Interviewer: The target is a response regulator from a Betaproteobacteria bacterium, with this sequence: MPLRVLIADDDRDTATMLAMVLRDEGHELHTSLRGDEVLEACRLLRPDVVIVDINMPGMSGYAIARELRERHGTLAPLLIAISGVWTRTSDRMVGTAVGFDHYLLKPCEPKEVVRLIEPLRSGLGESGAA

The starting minibinder is: MSKGEELYEKLKEAYEEGAKEGDDKKGMAAAAEVFFEFQKDPNLTDEEFEEQQKVFEKFLEEMDELFEKREKEKQ

Structure prediction before any mutation:
């Protein structure tokens, strides 16, 4: 069953490449270029997956994740953070605290995103074995 | 004191209180809650909102430098 995926990233090239690969996998893709648009898009679209760039104009990716978890709890959507070129321990601590399920570094491999969301398509939830 | 300077001071205070038993994750979570409280202020201008984001990013960078320094001091 196809997933609804919202990509929130102001980098058009990254968003386009990721959208192409995920669309090729059969998913329904939507994009937002501003953080302040993401919450309304989530309310209207009810995506299964939200991929959020931490640094977007309008609203921090951290604040978006916190707000989504306050509105929807921990069940949905699956929240994937993408961040700049360096790994920061502090970013991961905050990301976990606000409710991100996964944290990827830019440039992210689209195939890695495909692998992360595939369990949702199978309908098995979080019970998979490593 | 600007709202940005007030935010930065409160981030440090929240981290120190949350981490006083040595749990950096609790400290960072407490700091993040302060940041969210500041961003919920209905009276924020767009410029103040952007300043707060930059202040939080600066705080995160400084915390990473602190964590890295502590790792080096262990060895």
């Amino acid at each position: 069953m196809p997933l609804r995926v919202l990509i929130a990233d102001d980098d058009r090239d990254t968003a386009t490449m990721l959208a192409m690969v995920l669309r090729d996998e059969g998913h329904e893709l939507h994009t937002s270029l501003r953080g302040d648009e993401v919450l309304e898009a989530c309310r209207l679209l009810r995506p299964d997956v939200v991929i959020v760039d931490i640094n977007m104009p309008g609203m921090s990716g951290y604040a978006i994740a916190r707000e989504l978890r306050e509105r929807h709890g921990t069940l949905a959507p699956l929240l994937i953070a993408i961040s700049g070129v360096w790994t920061r321990t502090s970013d991961r601590m905050v990301g976990t605290a606000v409710g991100f399920d996964h944290y990827l570094l830019k440039p992210c491999e689209p195939k890695e995103v495909v692998r992360l969301i595939e369990p949702l398509r199978s309908g098995l939830g979080e019970s998979g074995a490593a | 004191m600007s709202k940005g300077e007030e935010l930065y001071e409160k981030l440090k205070e929240a981290y120190e209180e949350g981490a006083k038993e040595g749990d950096d994750k609790k400290g960072m979570a407490a700091a993040a809650e302060v940041f969210f409280e500041f961003q919920k202020d209905p009276n924020l201008t767009d410029e103040e909102f952007e300043e707060q984001q930059k202040v939080f990013e600066k705080f995160l960078e400084e915390m990473d430098e602190l964590f890295e320094k502590r790792e080096k001091e262990k060895q």

Designer: Every structure and binding outcome here comes from computational prediction, and none from measurement.

Interviewer: Tell me whether the F56Y+E57Y variant gains or loses predicted affinity for the target.

Designer: It loses predicted affinity, so the starting design remains the current lead. In the binder's third helix, Phe56 rests against the target's Tyr62 and Val94, while binder Glu57 only grazes target Asn55. With both tyrosines, no reliable complex emerges. An added hydroxyl may suit that hydrophobic patch poorly, but the effects of the two edits cannot be separated.

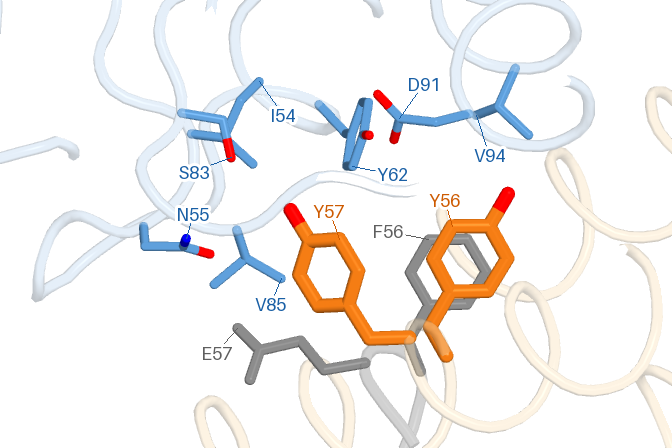
F56Y+E57Y is shown near target Asn55, Tyr62 and Val94, with old side chains gray, new ones orange and target residues blue. Dashes in these pictures mark polar contacts in a single prediction; only those that persist from model to model count as bonds in the text.

Interviewer: How does the A29H variant compare with the current lead?

Designer: It falls short in predicted affinity and is dropped. Ala29, in the binder's second helix, lightly brushes target Ala97. The histidine variant cannot be placed with confidence, so I can only infer that the ring needs more room than this spot offers.

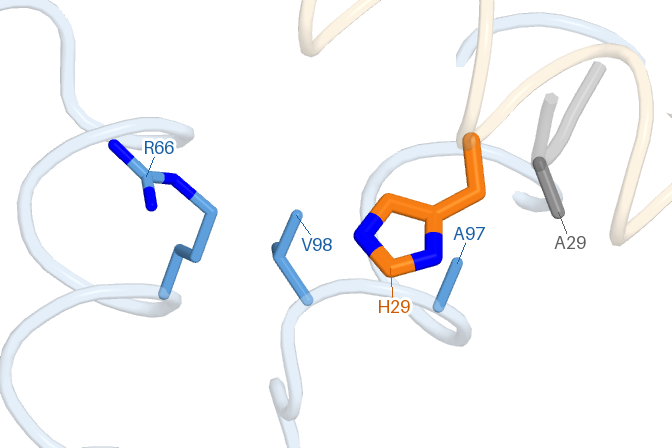
A29H is shown with target Arg66, Ala97 and Val98.

Interviewer: What happens to modelled affinity when E57H is introduced?

Designer: It holds about steady, and the edit is not kept. Binder His57 hydrogen-bonds to target Asn55, which the glutamate hardly reaches. Elsewhere, binder Asp64 shifts its packing from target Arg88 to Thr87, and binder Lys40 approaches the similarly charged target Arg66. These changes may cancel, or the new bond may be worth little.

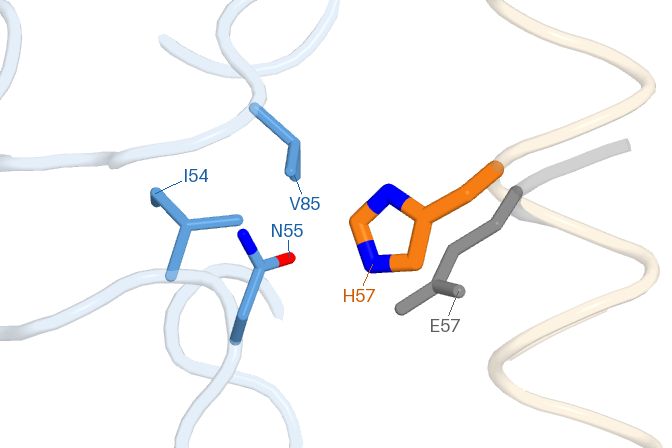
E57H is shown with target Ile54, Asn55 and Val85.

Interviewer: Does the L60A+D64Y variant retain less predicted affinity than the current lead?

Designer: Yes, it is predicted to retain less, and both edits are discarded. In the third helix, binder Leu60 lies against target Ser90 and hydrogen-bonds to it through its backbone. Binder Asp64 bonds to that serine's side chain and to the target backbone at Thr89 and Ser90. The variant has no dependable bound structure. Lost packing, lost hydrogen bonds or tyrosine's bulk could each be responsible.

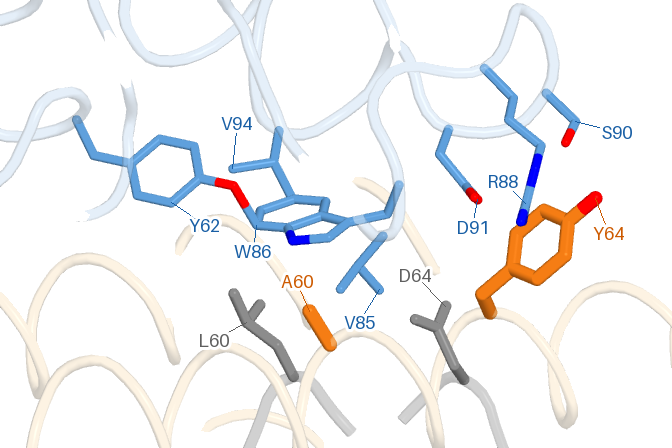
L60A+D64Y is shown with target Tyr62, Arg88, Ser90 and Asp91.

Interviewer: Does the L60Y variant gain or lose affinity in the prediction?

Designer: It loses predicted affinity, so leucine stays. Binder Leu60 fits against target Ser90, but with tyrosine the binder finds no convincing position. A rigid aromatic ring may be too large here.

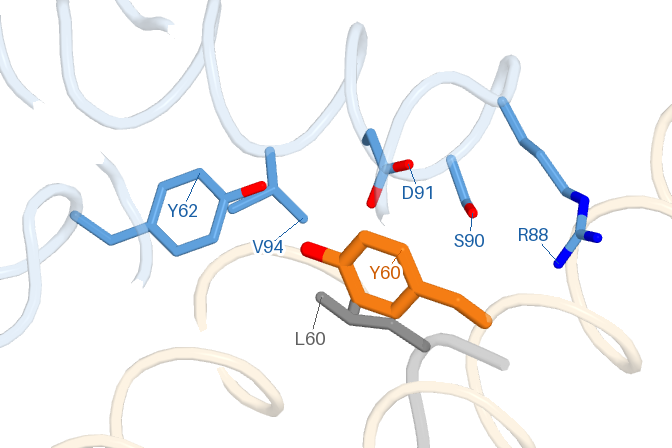
L60Y is shown with target Tyr62, Ser90, Asp91 and Val94.

Interviewer: How does E33K measure up against the current lead?

Designer: Its computed affinity falls short, and it is set aside. Glu33, in the binder's second helix, forms a salt bridge with target Arg66. Lysine would put a positive charge beside that arginine, so repulsion is plausible, although the variant's structure is too uncertain to show it.

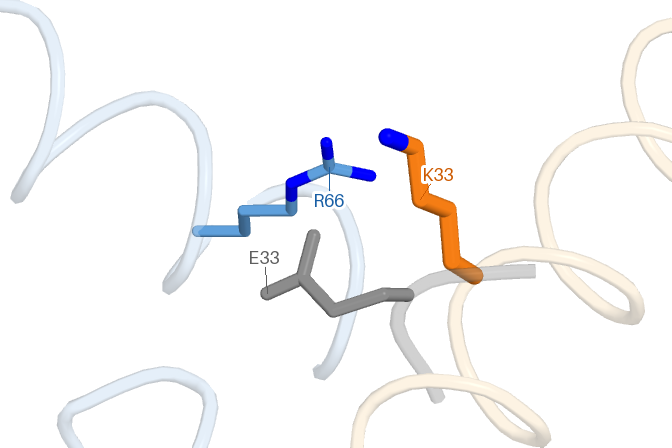
E33K is shown with target Arg66.

Interviewer: What happens when D64L is introduced?

Designer: Predicted affinity falls, so aspartate stays. Binder Asp64 sits against target Arg88 and accepts hydrogen bonds at Thr89 and Ser90, where a target helix begins. Aspartate suits the exposed backbone amides at such a site, whereas leucine's side chain cannot bond to them. No trustworthy complex is predicted, which suggests those bonds help anchor the binder.

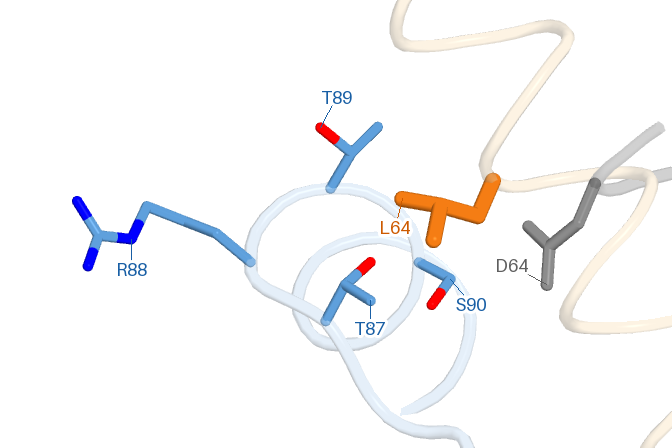
D64L is shown with target Thr87, Arg88, Thr89 and Ser90.

Interviewer: Does the E61Q variant retain less modelled affinity than the current lead?

Designer: No, it retains about the same, and the current lead stands. Binder Glu61, in the third helix, forms a salt bridge with target Arg88, while the glutamine leans on target Thr87 instead. Either the bridge contributes little or the new contact makes up for it.

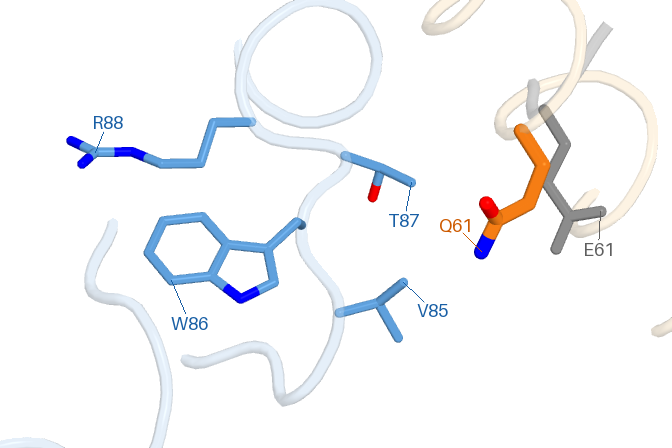
E61Q is shown with target Thr87 and Arg88.

Interviewer: Tell me whether F49Y+F56Q gains or loses predicted affinity.

Designer: It loses, and neither edit is kept. Binder Phe49, in the third helix, covers target loop residues Gly58 and Met59, while binder Phe56 meets target Tyr62 and Val94. Both edits add polarity, and the bound arrangement becomes uncertain. Poorer hydrophobic packing is a reasonable inference, but I cannot assign it to either edit alone.

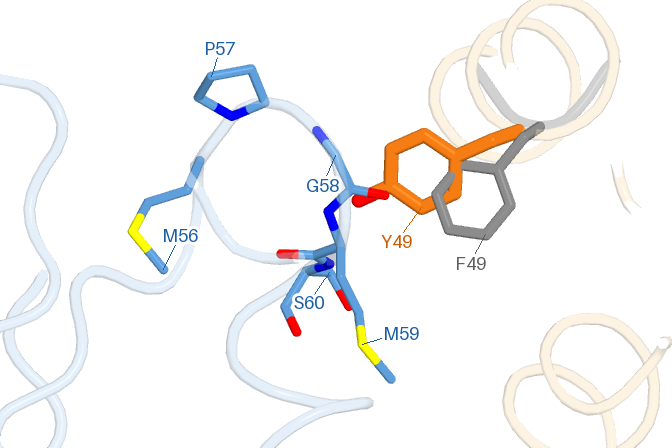
F49Y is shown with target Gly58, Met59 and Ser60.

Interviewer: How does the F36L variant compare with the current lead?

Designer: It outperforms it in predicted affinity and becomes the current lead. Binder Phe36, in the second helix, contacts target Tyr62, Ala63, Arg66 and Val98. Leucine keeps all but Val98 and adds nothing, so the contacts do not explain the gain. Perhaps a smaller hydrophobic side chain fits with less strain.

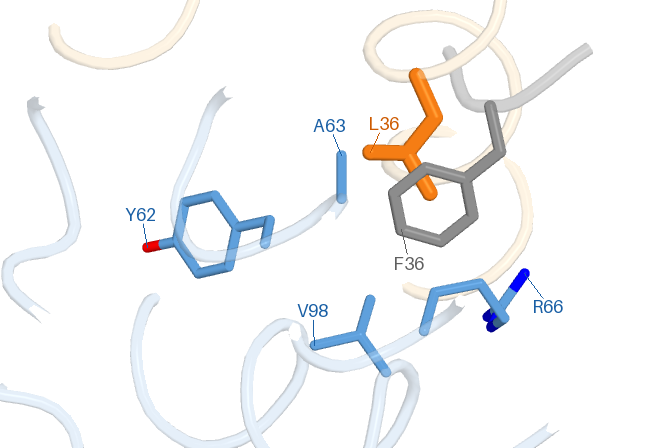
F36L is shown with target Tyr62, Ala63, Arg66 and Val98.

Interviewer: What happens when E33F is added?

Designer: Predicted affinity holds roughly steady, and glutamate stays. Binder Glu33's salt bridge to target Arg66 gives way to a ring lying against the same arginine. Aromatic rings pair well with arginine, which may offset the loss. Taken with E33K, this suggests that avoiding positive charge here matters more than keeping negative charge.

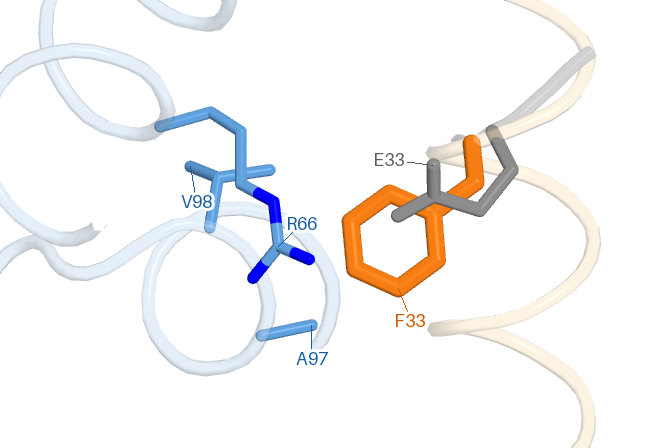
E33F is shown with target Arg66, Ala97 and Val98.

Interviewer: Does the L60K variant retain less predicted affinity than the current lead?

Designer: No, it is predicted to hold more, and L60K is carried forward with F36L. Binder Lys60 preserves leucine's packing and backbone hydrogen bond with target Ser90, then adds a hydrogen bond to target Tyr62 and a salt bridge to Asp91. Its slender chain probably fits where tyrosine's ring does not, delivering a charge to a suitable partner. The gain comes despite binder Glu57 now lying near the negative target Asp91.

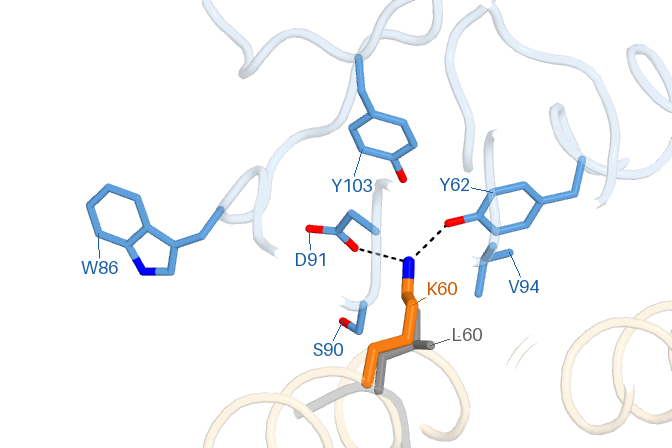
L60K is shown with target Tyr62, Ser90 and Asp91.

Interviewer: Does Q39E+E73A gain or lose computed affinity?

Designer: It gains, and both edits join the current lead. Binder Gln39, in the second helix, only skims target Ser60, whereas glutamate settles against it and hydrogen-bonds to its side chain and backbone. Binder position 73, in the third helix, has no lasting target contact as either residue. That makes Q39E the likelier cause, but no variant isolates it.

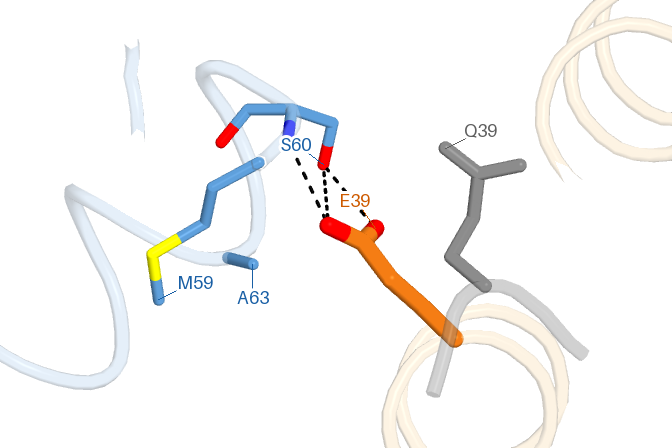
Q39E is shown with target Met59, Ser60 and Ala63.

Interviewer: How does K25S compare with the current lead?

Designer: It matches it closely in predicted affinity and is not adopted. Binder Lys25, in the second helix, lies along target Met93, which the shorter serine scarcely reaches. That contact seems dispensable, perhaps because binder Asp24, Met28 and Phe67 also surround the methionine.

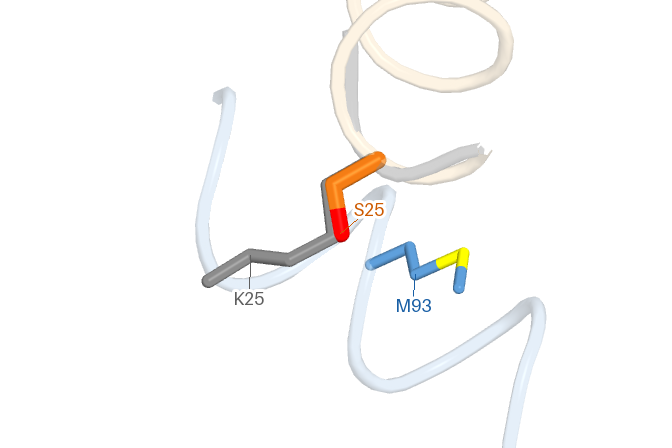
K25S is shown with target Met93.

Interviewer: What happens when D24N+E33D is introduced?

Designer: Modelled affinity stays about level, so the current lead is unchanged. In the second helix, binder Asn24 touches target Met93 as the aspartate does, and binder Asp33 keeps the salt bridge to target Arg66 despite being shorter. These conservative edits appear to preserve the same interactions.

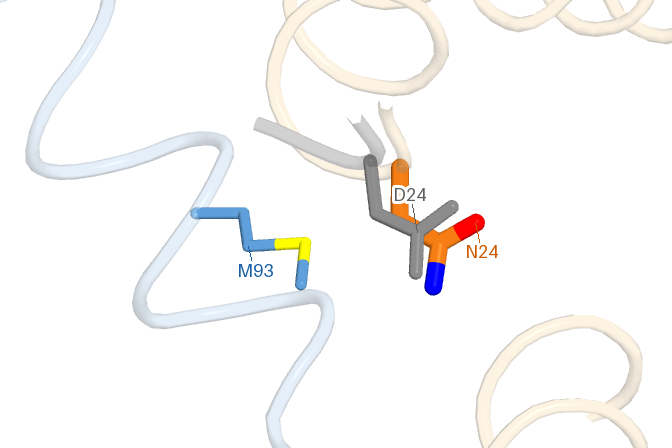
D24N is shown with target Met93.

Interviewer: Does the K60Q variant retain less predicted affinity than the current lead?

Designer: Yes, it is expected to retain less, so lysine stays. Binder Gln60 still touches target Ser90 and hydrogen-bonds to Tyr62. However, the salt bridge to target Asp91 becomes an ordinary hydrogen bond, and the backbone bond to Ser90 disappears. This suggests that lysine's charge offers something polarity alone does not.

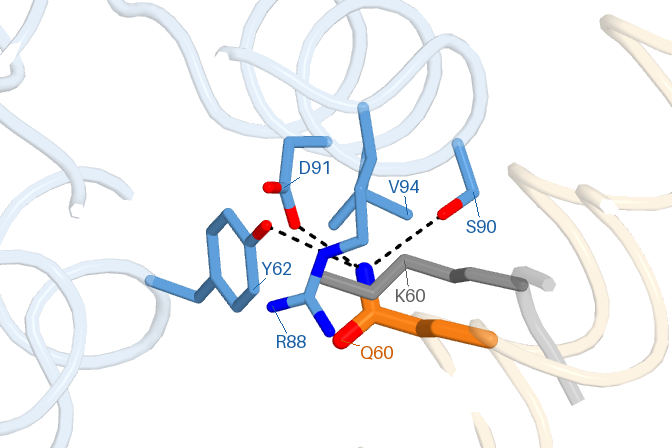
K60Q is shown with target Tyr62, Ser90 and Asp91.

Interviewer: Which design is best overall?

Designer: The one carrying F36L+Q39E+L60K+E73A, which has a confidently modelled interface and is predicted to bind far better than the start. Its sequence is: MSKGEELYEKLKEAYEEGAKEGDDKKGMAAAAEVFLEFEKDPNLTDEEFEEQQKVFEKFKEEMDELFEKREKAKQ

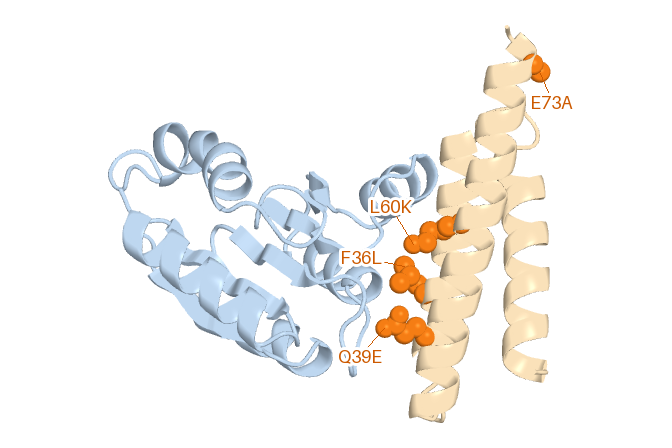
The final complex is shown with the target pale blue, the binder pale orange and the side chains that differ from the start as orange spheres.

Interviewer: What does this target want from a binder?

Designer: The predictions favor hydrophobic packing from the binder's second and third helices, flanked by well-matched polar groups. Binder Phe35, Leu36 and Phe56 gather around target Tyr62, with leucine preferred to phenylalanine at 36. Binder Phe49 covers target Gly58 and Met59, and binder Met28 and Phe67 meet target Met93, although positions 28, 35 and 67 are untested.

Among the binder's polar positions, they favor lysine at 60 to reach target Asp91 and Tyr62, aspartate at 64 to bond with target Ser90, and probably glutamate at 39 for target Ser60. Binder position 33 accepts an acidic or aromatic side chain beside target Arg66, while 24, 25, 57 and 61 each tolerate a substitution without benefit.

They disfavor positive charge at binder position 33, histidine in place of the small Ala29, tyrosine or glutamine in place of lysine at 60, and leucine at 64. Adding polarity at binder Phe49 or Phe56 also looks risky, though that evidence comes only from paired edits.